Researcher: The target is a Cupin 2 conserved barrel domain-containing protein from Hypocreales: MDPSTTYTNSTNATSGTPIKRYITGHDHEIGQSIYVDAPELHYFPVPGFGTAARSYATTKLAPDLADDEDLKAHLSHDSVVGRTRQEIIVPPTKLKPHTGEMELGGANVINLDLDPGAVGHMHRTVSLDISTCVMGEVYHELDSGQKVLLKAGDHIIQRATMHRWINASKEHRARVIAVLLPCPPFKLKDQYVEEEHRFSQQ

The starting binder is a nanobody: QLQLVESGGGLVQAGGSMRLSCAASGFTEDTLVGWHRQAPGKQRELVAKIFRTQWKYDDSVKGRFTISRDNTKNTVYLQMNSLKVEDTAVYYCAAVEMSYGGMTEYWGQGTQVTVSS

This is the structural model for those sequences.
Amino acid sequence: MDPSTTYTNSTNATSGTPIKRYITGHDHEIGQSIYVDAPELHYFPVPGFGTAARSYATTKLAPDLADDEDLKAHLSHDSVVGRTRQEIIVPPTKLKPHTGEMELGGANVINLDLDPGAVGHMHRTVSLDISTCVMGEVYHELDSGQKVLLKAGDHIIQRATMHRWINASKEHRARVIAVLLPCPPFKLKDQYVEEEHRFSQQ
Amino acid sequence: QLQLVESGGGLVQAGGSMRLSCAASGFTEDTLVGWHRQAPGKQRELVAKIFRTQWKYDDSVKGRFTISRDNTKNTVYLQMNSLKVEDTAVYYCAAVEMSYGGMTEYWGQGTQVTVSS
Repeated sequence: MDPSTTYTNSTNATSGTPIKRYITGHDHEIGQSIYVDAPELHYFPVPGFGTAARSYATTKLAPDLADDEDLKAHLSHDSVVGRTRQEIIVPPTKLKPHTGEMELGGANVINLDLDPGAVGHMHRTVSLDISTCVMGEVYHELDSGQKVLLKAGDHIIQRATMHRWINASKEHRARVIAVLLPCPPFKLKDQYVEEEHRFSQQ
Repeated sequence: QLQLVESGGGLVQAGGSMRLSCAASGFTEDTLVGWHRQAPGKQRELVAKIFRTQWKYDDSVKGRFTISRDNTKNTVYLQMNSLKVEDTAVYYCAAVEMSYGGMTEYWGQGTQVTVSS
């Protein structure tokens, strides 16, 4: 069994236009600002739901831009913040989700293309997410059953809540760009809020 | 595509034990894996799930069933002890692969567990 099939996907999210991602940097000999010769986004299929790509990620917050270390890490195939990685949150060096010995990770920038009719699962990450609908229309639904419709330009500030994404169209793709920021563990009703994922029939 | 293969089902006497296995080539600690069951004429129900170091059980199986993961074998197990006739069902392994902002749910074909009195 092939547990993961990685391929470059230049598919049109609604009309065939791929996302372009530019990265800026510095000419270290003369000090000018430049555009880095960065590779195209690396898309992964999310079968039955859509496709996704990581636009950027950092190992810590605040990121350290000295000597292009953040850029080198993101462009490296083997880095945990590397452009081909699938992790939603850059994990700390050691994960203890409700103890005092967790080192916080960095930021992630994620592009999500939802196929027509896509329905995600109810889940939570322990993060502050800034998610913008940039094409098409999506529902954002909480575990309470409450939901909102996001049109292009609309966004959610998501504070570690249980939620799912739903493409509001059965005919057109939708696109969400998300920035995920790590946060320290915190409690709700005397219990640590933990990352949680539900099956569709829960 | 993640493919799941269940094994270990069969016939067992009430009070007995059985271990189910769910193997895949792509499990990680960030894969949600769960066992569901469907008895004849009933809706499919979650029995147990595991995600990283967290696990949860349906109340009807607490204290009798244990879910565990062996990452070196890409396998999740369901150890079933003190089996009862009402545990008779087709048991399905399911997994959710955690990816950017969306999730895909994969299901095995199921394995029959029959508990006789």

Where does it sit?

Modeller: Mainly along target residues 194 to 202, numbering each chain sequentially. Binder L32, H36, L46, A94, V96 and E105 surround target F199, CDR2 meets target E194, E195 and H197, and CDR3 reaches target F44 and H121. All structures and binding effects here are computed, not measured. Each step is compared with the reference, the best design so far.

Researcher: Verdict on Y100M?

Modeller: Predicted neutral. The CDR3 tyrosine rests against target F44 and Q86, which methionine only grazes, so the ring seems dispensable here. Tyrosine stays.

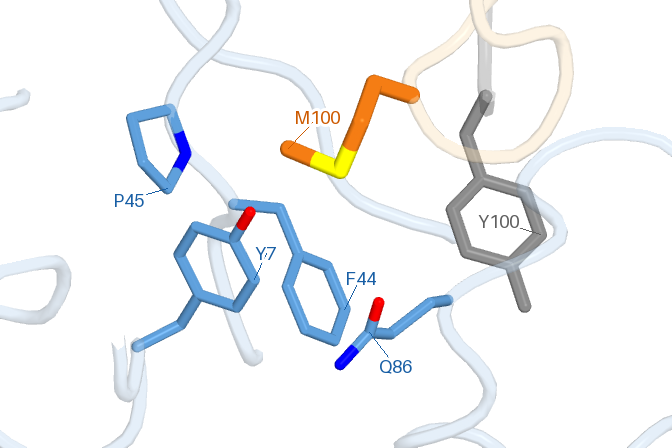
Y100M near target F44 and Q86, with the old side chain overlaid in gray, the new one orange and target residues blue. In every panel, a dashed line is a polar contact in that particular model; only those that persist from model to model count as bonds in the text.

Researcher: Rate Q54S/W55T as positive, negative or null for affinity.

Modeller: Strongly positive in the prediction, and this becomes the reference. In CDR2, serine gives up glutamine's hydrogen bond to target E194, while neither residue at 55 makes steady contact. Binder K49 gains a salt bridge to target E196 and binder M98 meets target H121, though packing on target P47 is lost. The loop may settle better, but neither substitution can be credited alone.

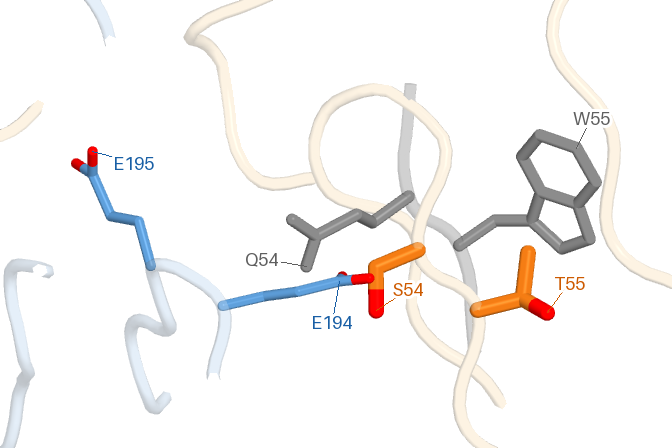
Q54S/W55T beside target E194 and E195.

Researcher: What's the likely effect of V96G?

Modeller: A predicted gain in binding, carried forward. Glycine surrenders most of valine's contact with target F199, while binder R44 and S99 pick up target Q201 and V46. Other CDR3 contacts, to target H121 and Q86, disappear. Perhaps the smaller residue lets CDR3 seat more comfortably.

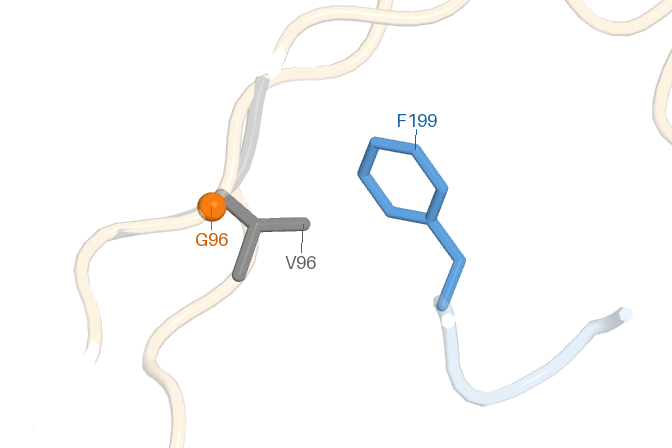
V96G beside target F199.

Researcher: Verdict on G101R?

Modeller: Predicted neutral, so glycine stays. Its backbone hydrogen bonds with target H121 give way to arginine packing against target I88 and L112 and a salt bridge with D129, apparently an even trade.

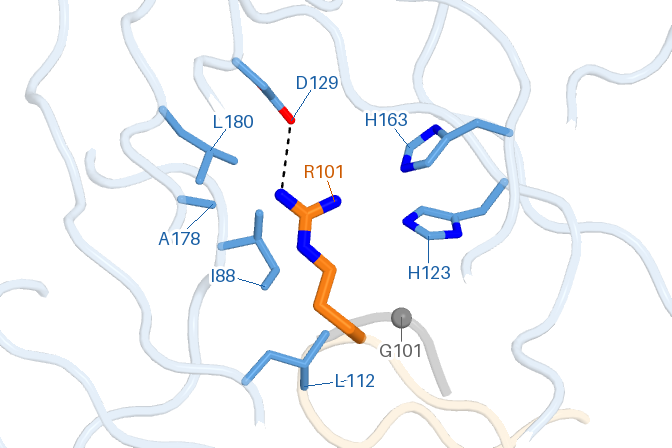
G101R among target I88, L112 and D129.

Researcher: How does K56V/G96L rate?

Modeller: Strongly negative for predicted affinity, with no reliable placement of the binder. Binder K56 only brushes target E196, as G96 does target F199. Leucine may crowd a spot where glycine beats valine, but losing the lysine could also matter.

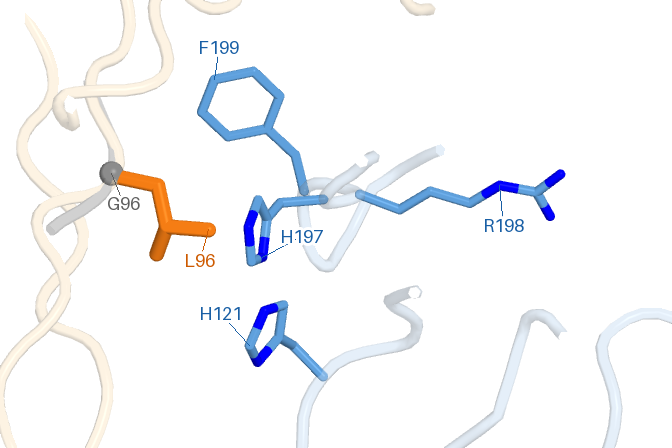
G96L overlaid on the reference pose near target H121 and F199.

Researcher: What's the likely effect of S54A?

Modeller: No real change is predicted. In the current reference, serine hydrogen-bonds to target E194. Alanine cannot, which suggests that bond is worth little. Serine stays.

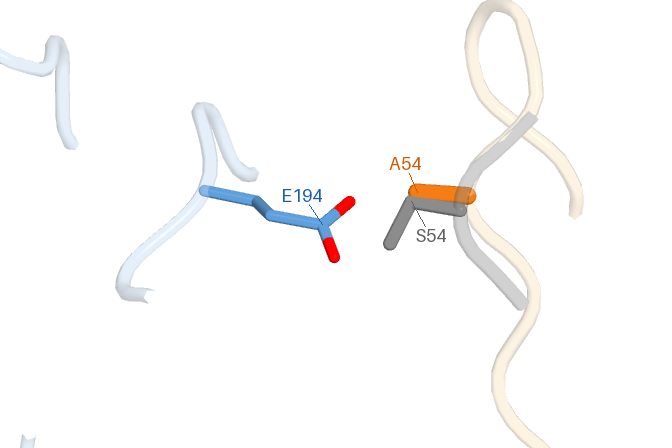
S54A beside target E194.

Researcher: Verdict on R52N/G102Q?

Modeller: Computed as neutral, and not kept. Asparagine loses the CDR2 salt bridge to target E195, while glutamine in CDR3 packs against target F49. The backbone of binder G101 also switches from target H121 to H123. Gains may offset losses.

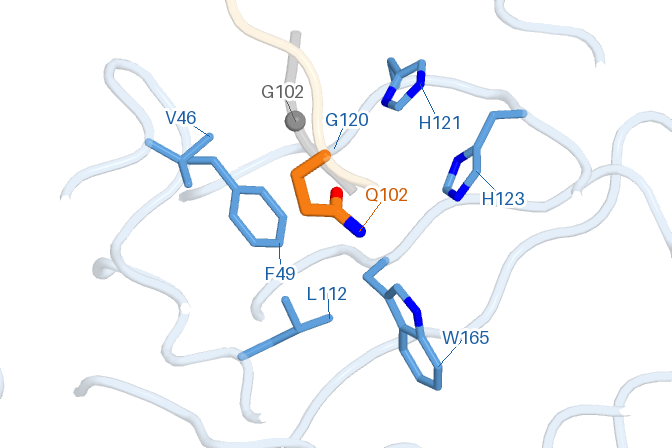
G102Q near target V46, F49 and H121.

Researcher: Rate Y100R/E105L for affinity.

Modeller: Strongly negative by prediction, leaving no trustworthy pose. In the reference, tyrosine lies against target F44, A52, I88 and I110, and glutamate hydrogen-bonds to target S200. Arginine would bring charge to a hydrophobic patch, and leucine cannot make those side-chain bonds. Either could be responsible.

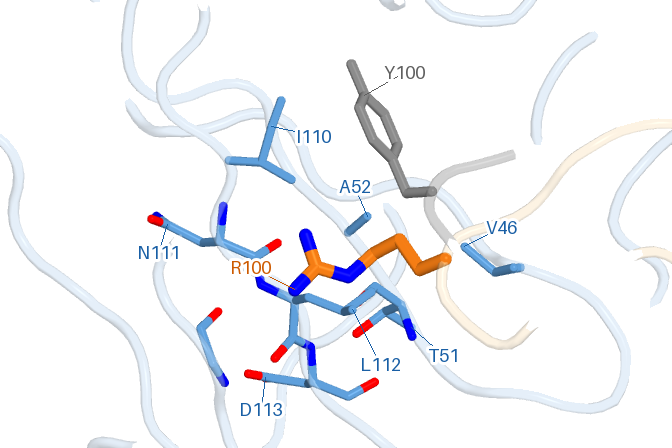
Y100R overlaid on the reference pose near target A52, I110 and L112.

Researcher: What's the likely effect of F51Y?

Modeller: Little change in predicted binding. Both rings lie against target E195 and H197, and the hydroxyl adds a hydrogen bond to E195 that may only repay the cost of shedding water. Phenylalanine stays.

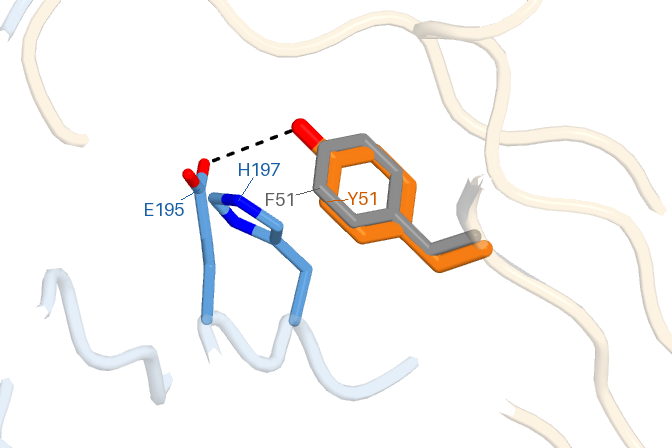
F51Y beside target E195 and H197.

Researcher: Verdict on L32G/K49S?

Modeller: Predicted detrimental. Glycine removes the CDR1 leucine's packing against target H197 and F199. Serine loses lysine's salt bridge to target E196 and its hydrogen bonds to Q202 and the H197 backbone. Both replacements seem too short, though their costs cannot be separated.

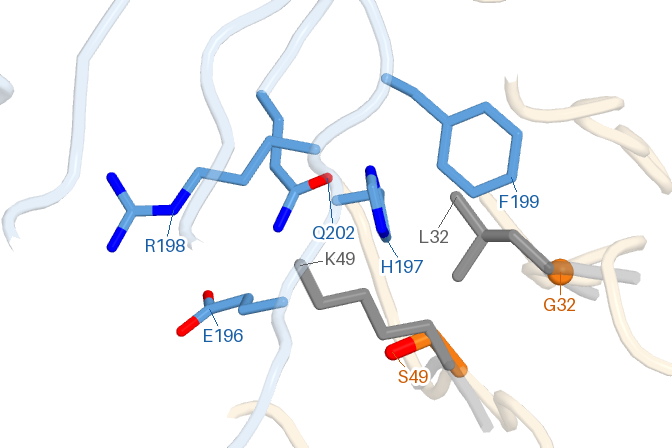
L32G/K49S near target E196, H197, F199 and Q202.

Researcher: Is S99R/Y100F positive, negative or null?

Modeller: Null, as modelled, so neither is kept. Arginine retains serine's contact with target V46 and adds a hydrogen bond to the P45 backbone. Phenylalanine holds target A52 and I110 but exchanges F44 and I88 for R54, Q86 and I89.

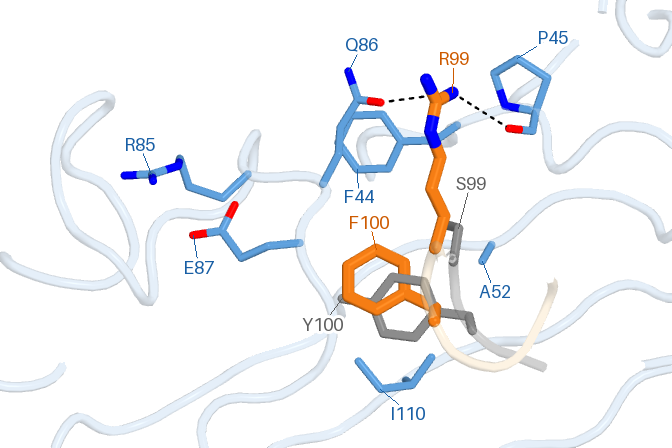
S99R/Y100F near target P45, A52, Q86 and I110.

Researcher: And the likely effect of Y100F alone?

Modeller: No real change is expected. The ring still meets target A52, I88 and I110, trading F44 for Q86, so the hydroxyl appears unnecessary. The reference stands.

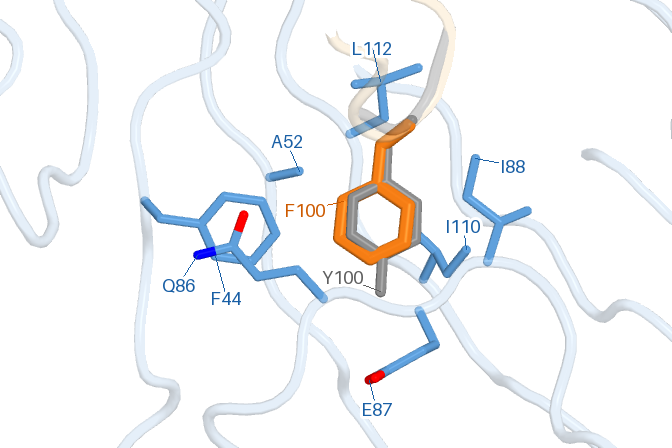
Y100F among target A52, Q86, I88 and I110.

Researcher: Verdict on T104V?

Modeller: Predicted neutral, and not adopted. Threonine skims target P47, while the similarly shaped, nonpolar valine packs against it, apparently for little reward.

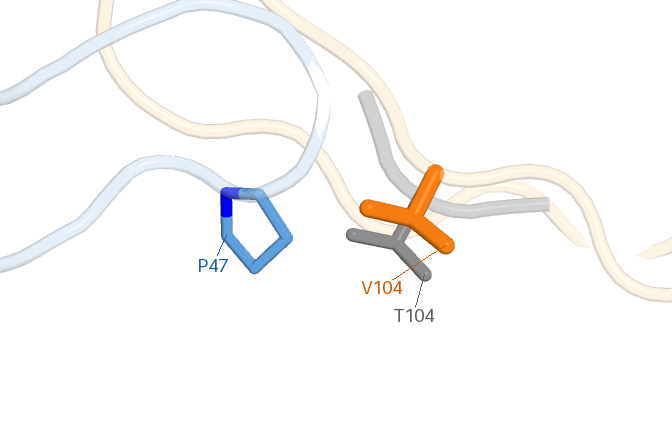
T104V beside target P47.

Researcher: Rate L32I/T104Y.

Modeller: Strongly negative for computed affinity, and the pose becomes uncertain. Isoleucine branches nearer the backbone and may fit target H197 and F199 less well than leucine, or tyrosine may be too bulky near target P47. Neither is tested alone.

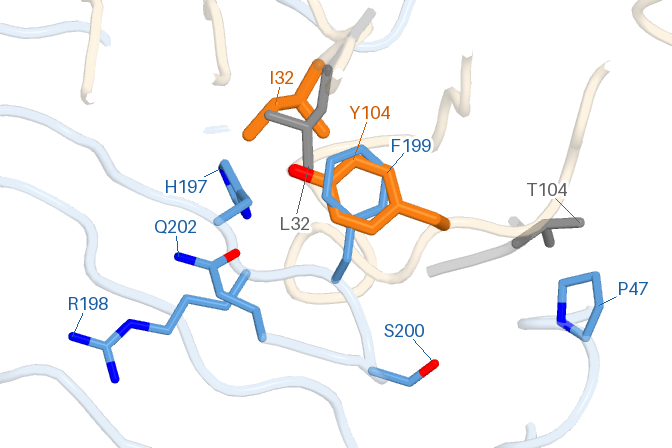
L32I/T104Y overlaid on the reference pose near target P47, H197 and F199.

Researcher: What's the likely effect of V33I/A94F?

Modeller: A large predicted loss in binding. Position 33 loses its faint contact with target F199. Phenylalanine at 94 touches F199 as alanine does, but the binder shifts, separating its L32 from target H197 and breaking its K49 salt bridge to target E196. The added bulk may displace it.

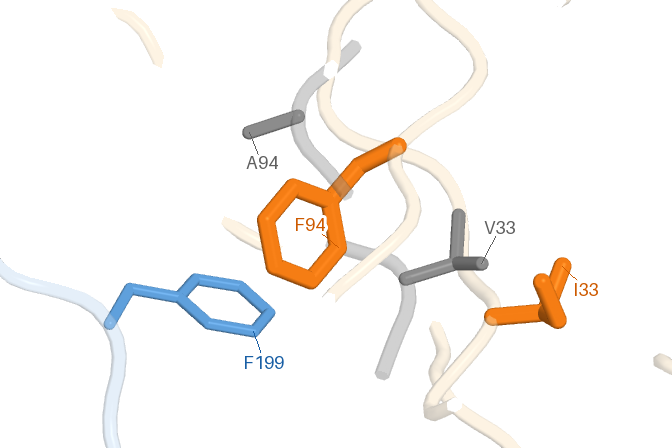
V33I/A94F beside target F199.

Researcher: Verdict on A94K?

Modeller: Predicted neutral, so alanine stays. Lysine also packs against target F199, although binder L46 and K49 lose contacts with target Q202. Size alone therefore doesn't explain the previous step: a flexible chain may fit where a rigid ring cannot.

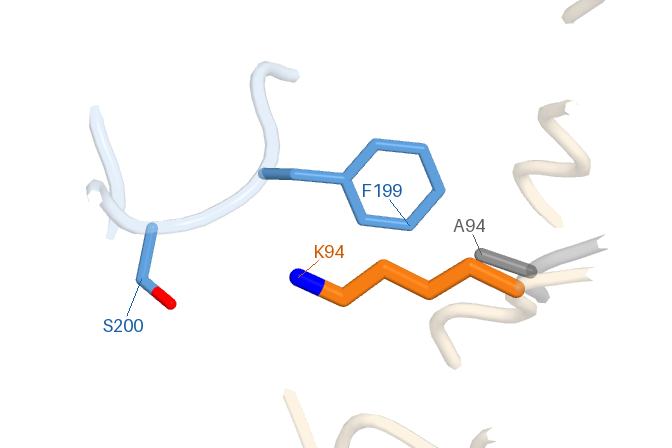
A94K near target F199 and S200.

Researcher: How does F51T rate for affinity?

Modeller: Negative, by prediction. Threonine loses the ring's packing against target E195 and H197, and binder R52 and S54 lose their bonds to target E195 and E194. Since tyrosine is tolerated, an aromatic ring probably braces CDR2 here.

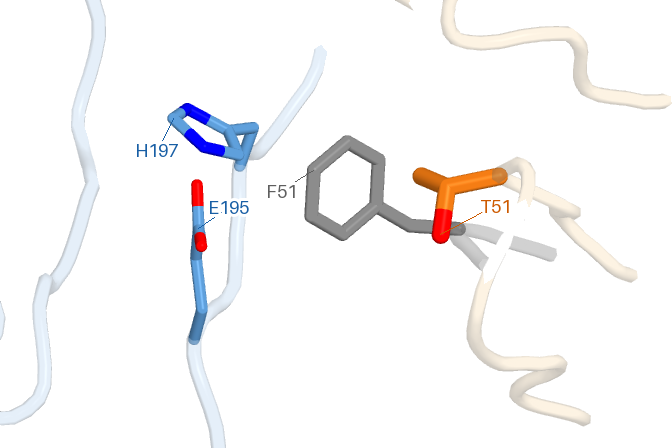
F51T near target E195 and H197.

Researcher: Which design ranks best overall?

Modeller: Q54S/W55T/V96G, predicted to bind far better than the start: QLQLVESGGGLVQAGGSMRLSCAASGFTEDTLVGWHRQAPGKQRELVAKIFRTSTKYDDSVKGRFTISRDNTKNTVYLQMNSLKVEDTAVYYCAAGEMSYGGMTEYWGQGTQVTVSS

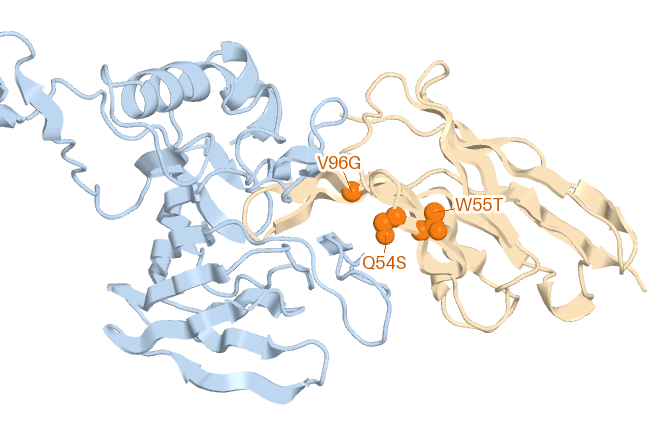
The final complex, with the target pale blue, the binder pale orange and the changes Q54S/W55T/V96G as orange spheres.

Researcher: What does this target want from a binder?

Modeller: The predictions favor a close, uncrowded fit around target F199, lined by binder L32, H36, L46, A94 and M103, with glycine at 96. They favor an aromatic ring at binder 51 against target E195 and H197, and the serine and threonine pair at 54 and 55. Binder K49 and E105 supply polar bonds to target E196 and S200, and a sizeable hydrophobic residue at binder 100 covers the patch around target I110, though losses at 32, 49, 100 and 105 appear only in paired substitutions.

They disfavor removing the ring at 51 or shortening 32 and 49 together and, less certainly, adding rigid or branched bulk around target F199 or charge at binder 100. Extra contacts at binder 99, 101, 102 or 104 bring no clear predicted gain.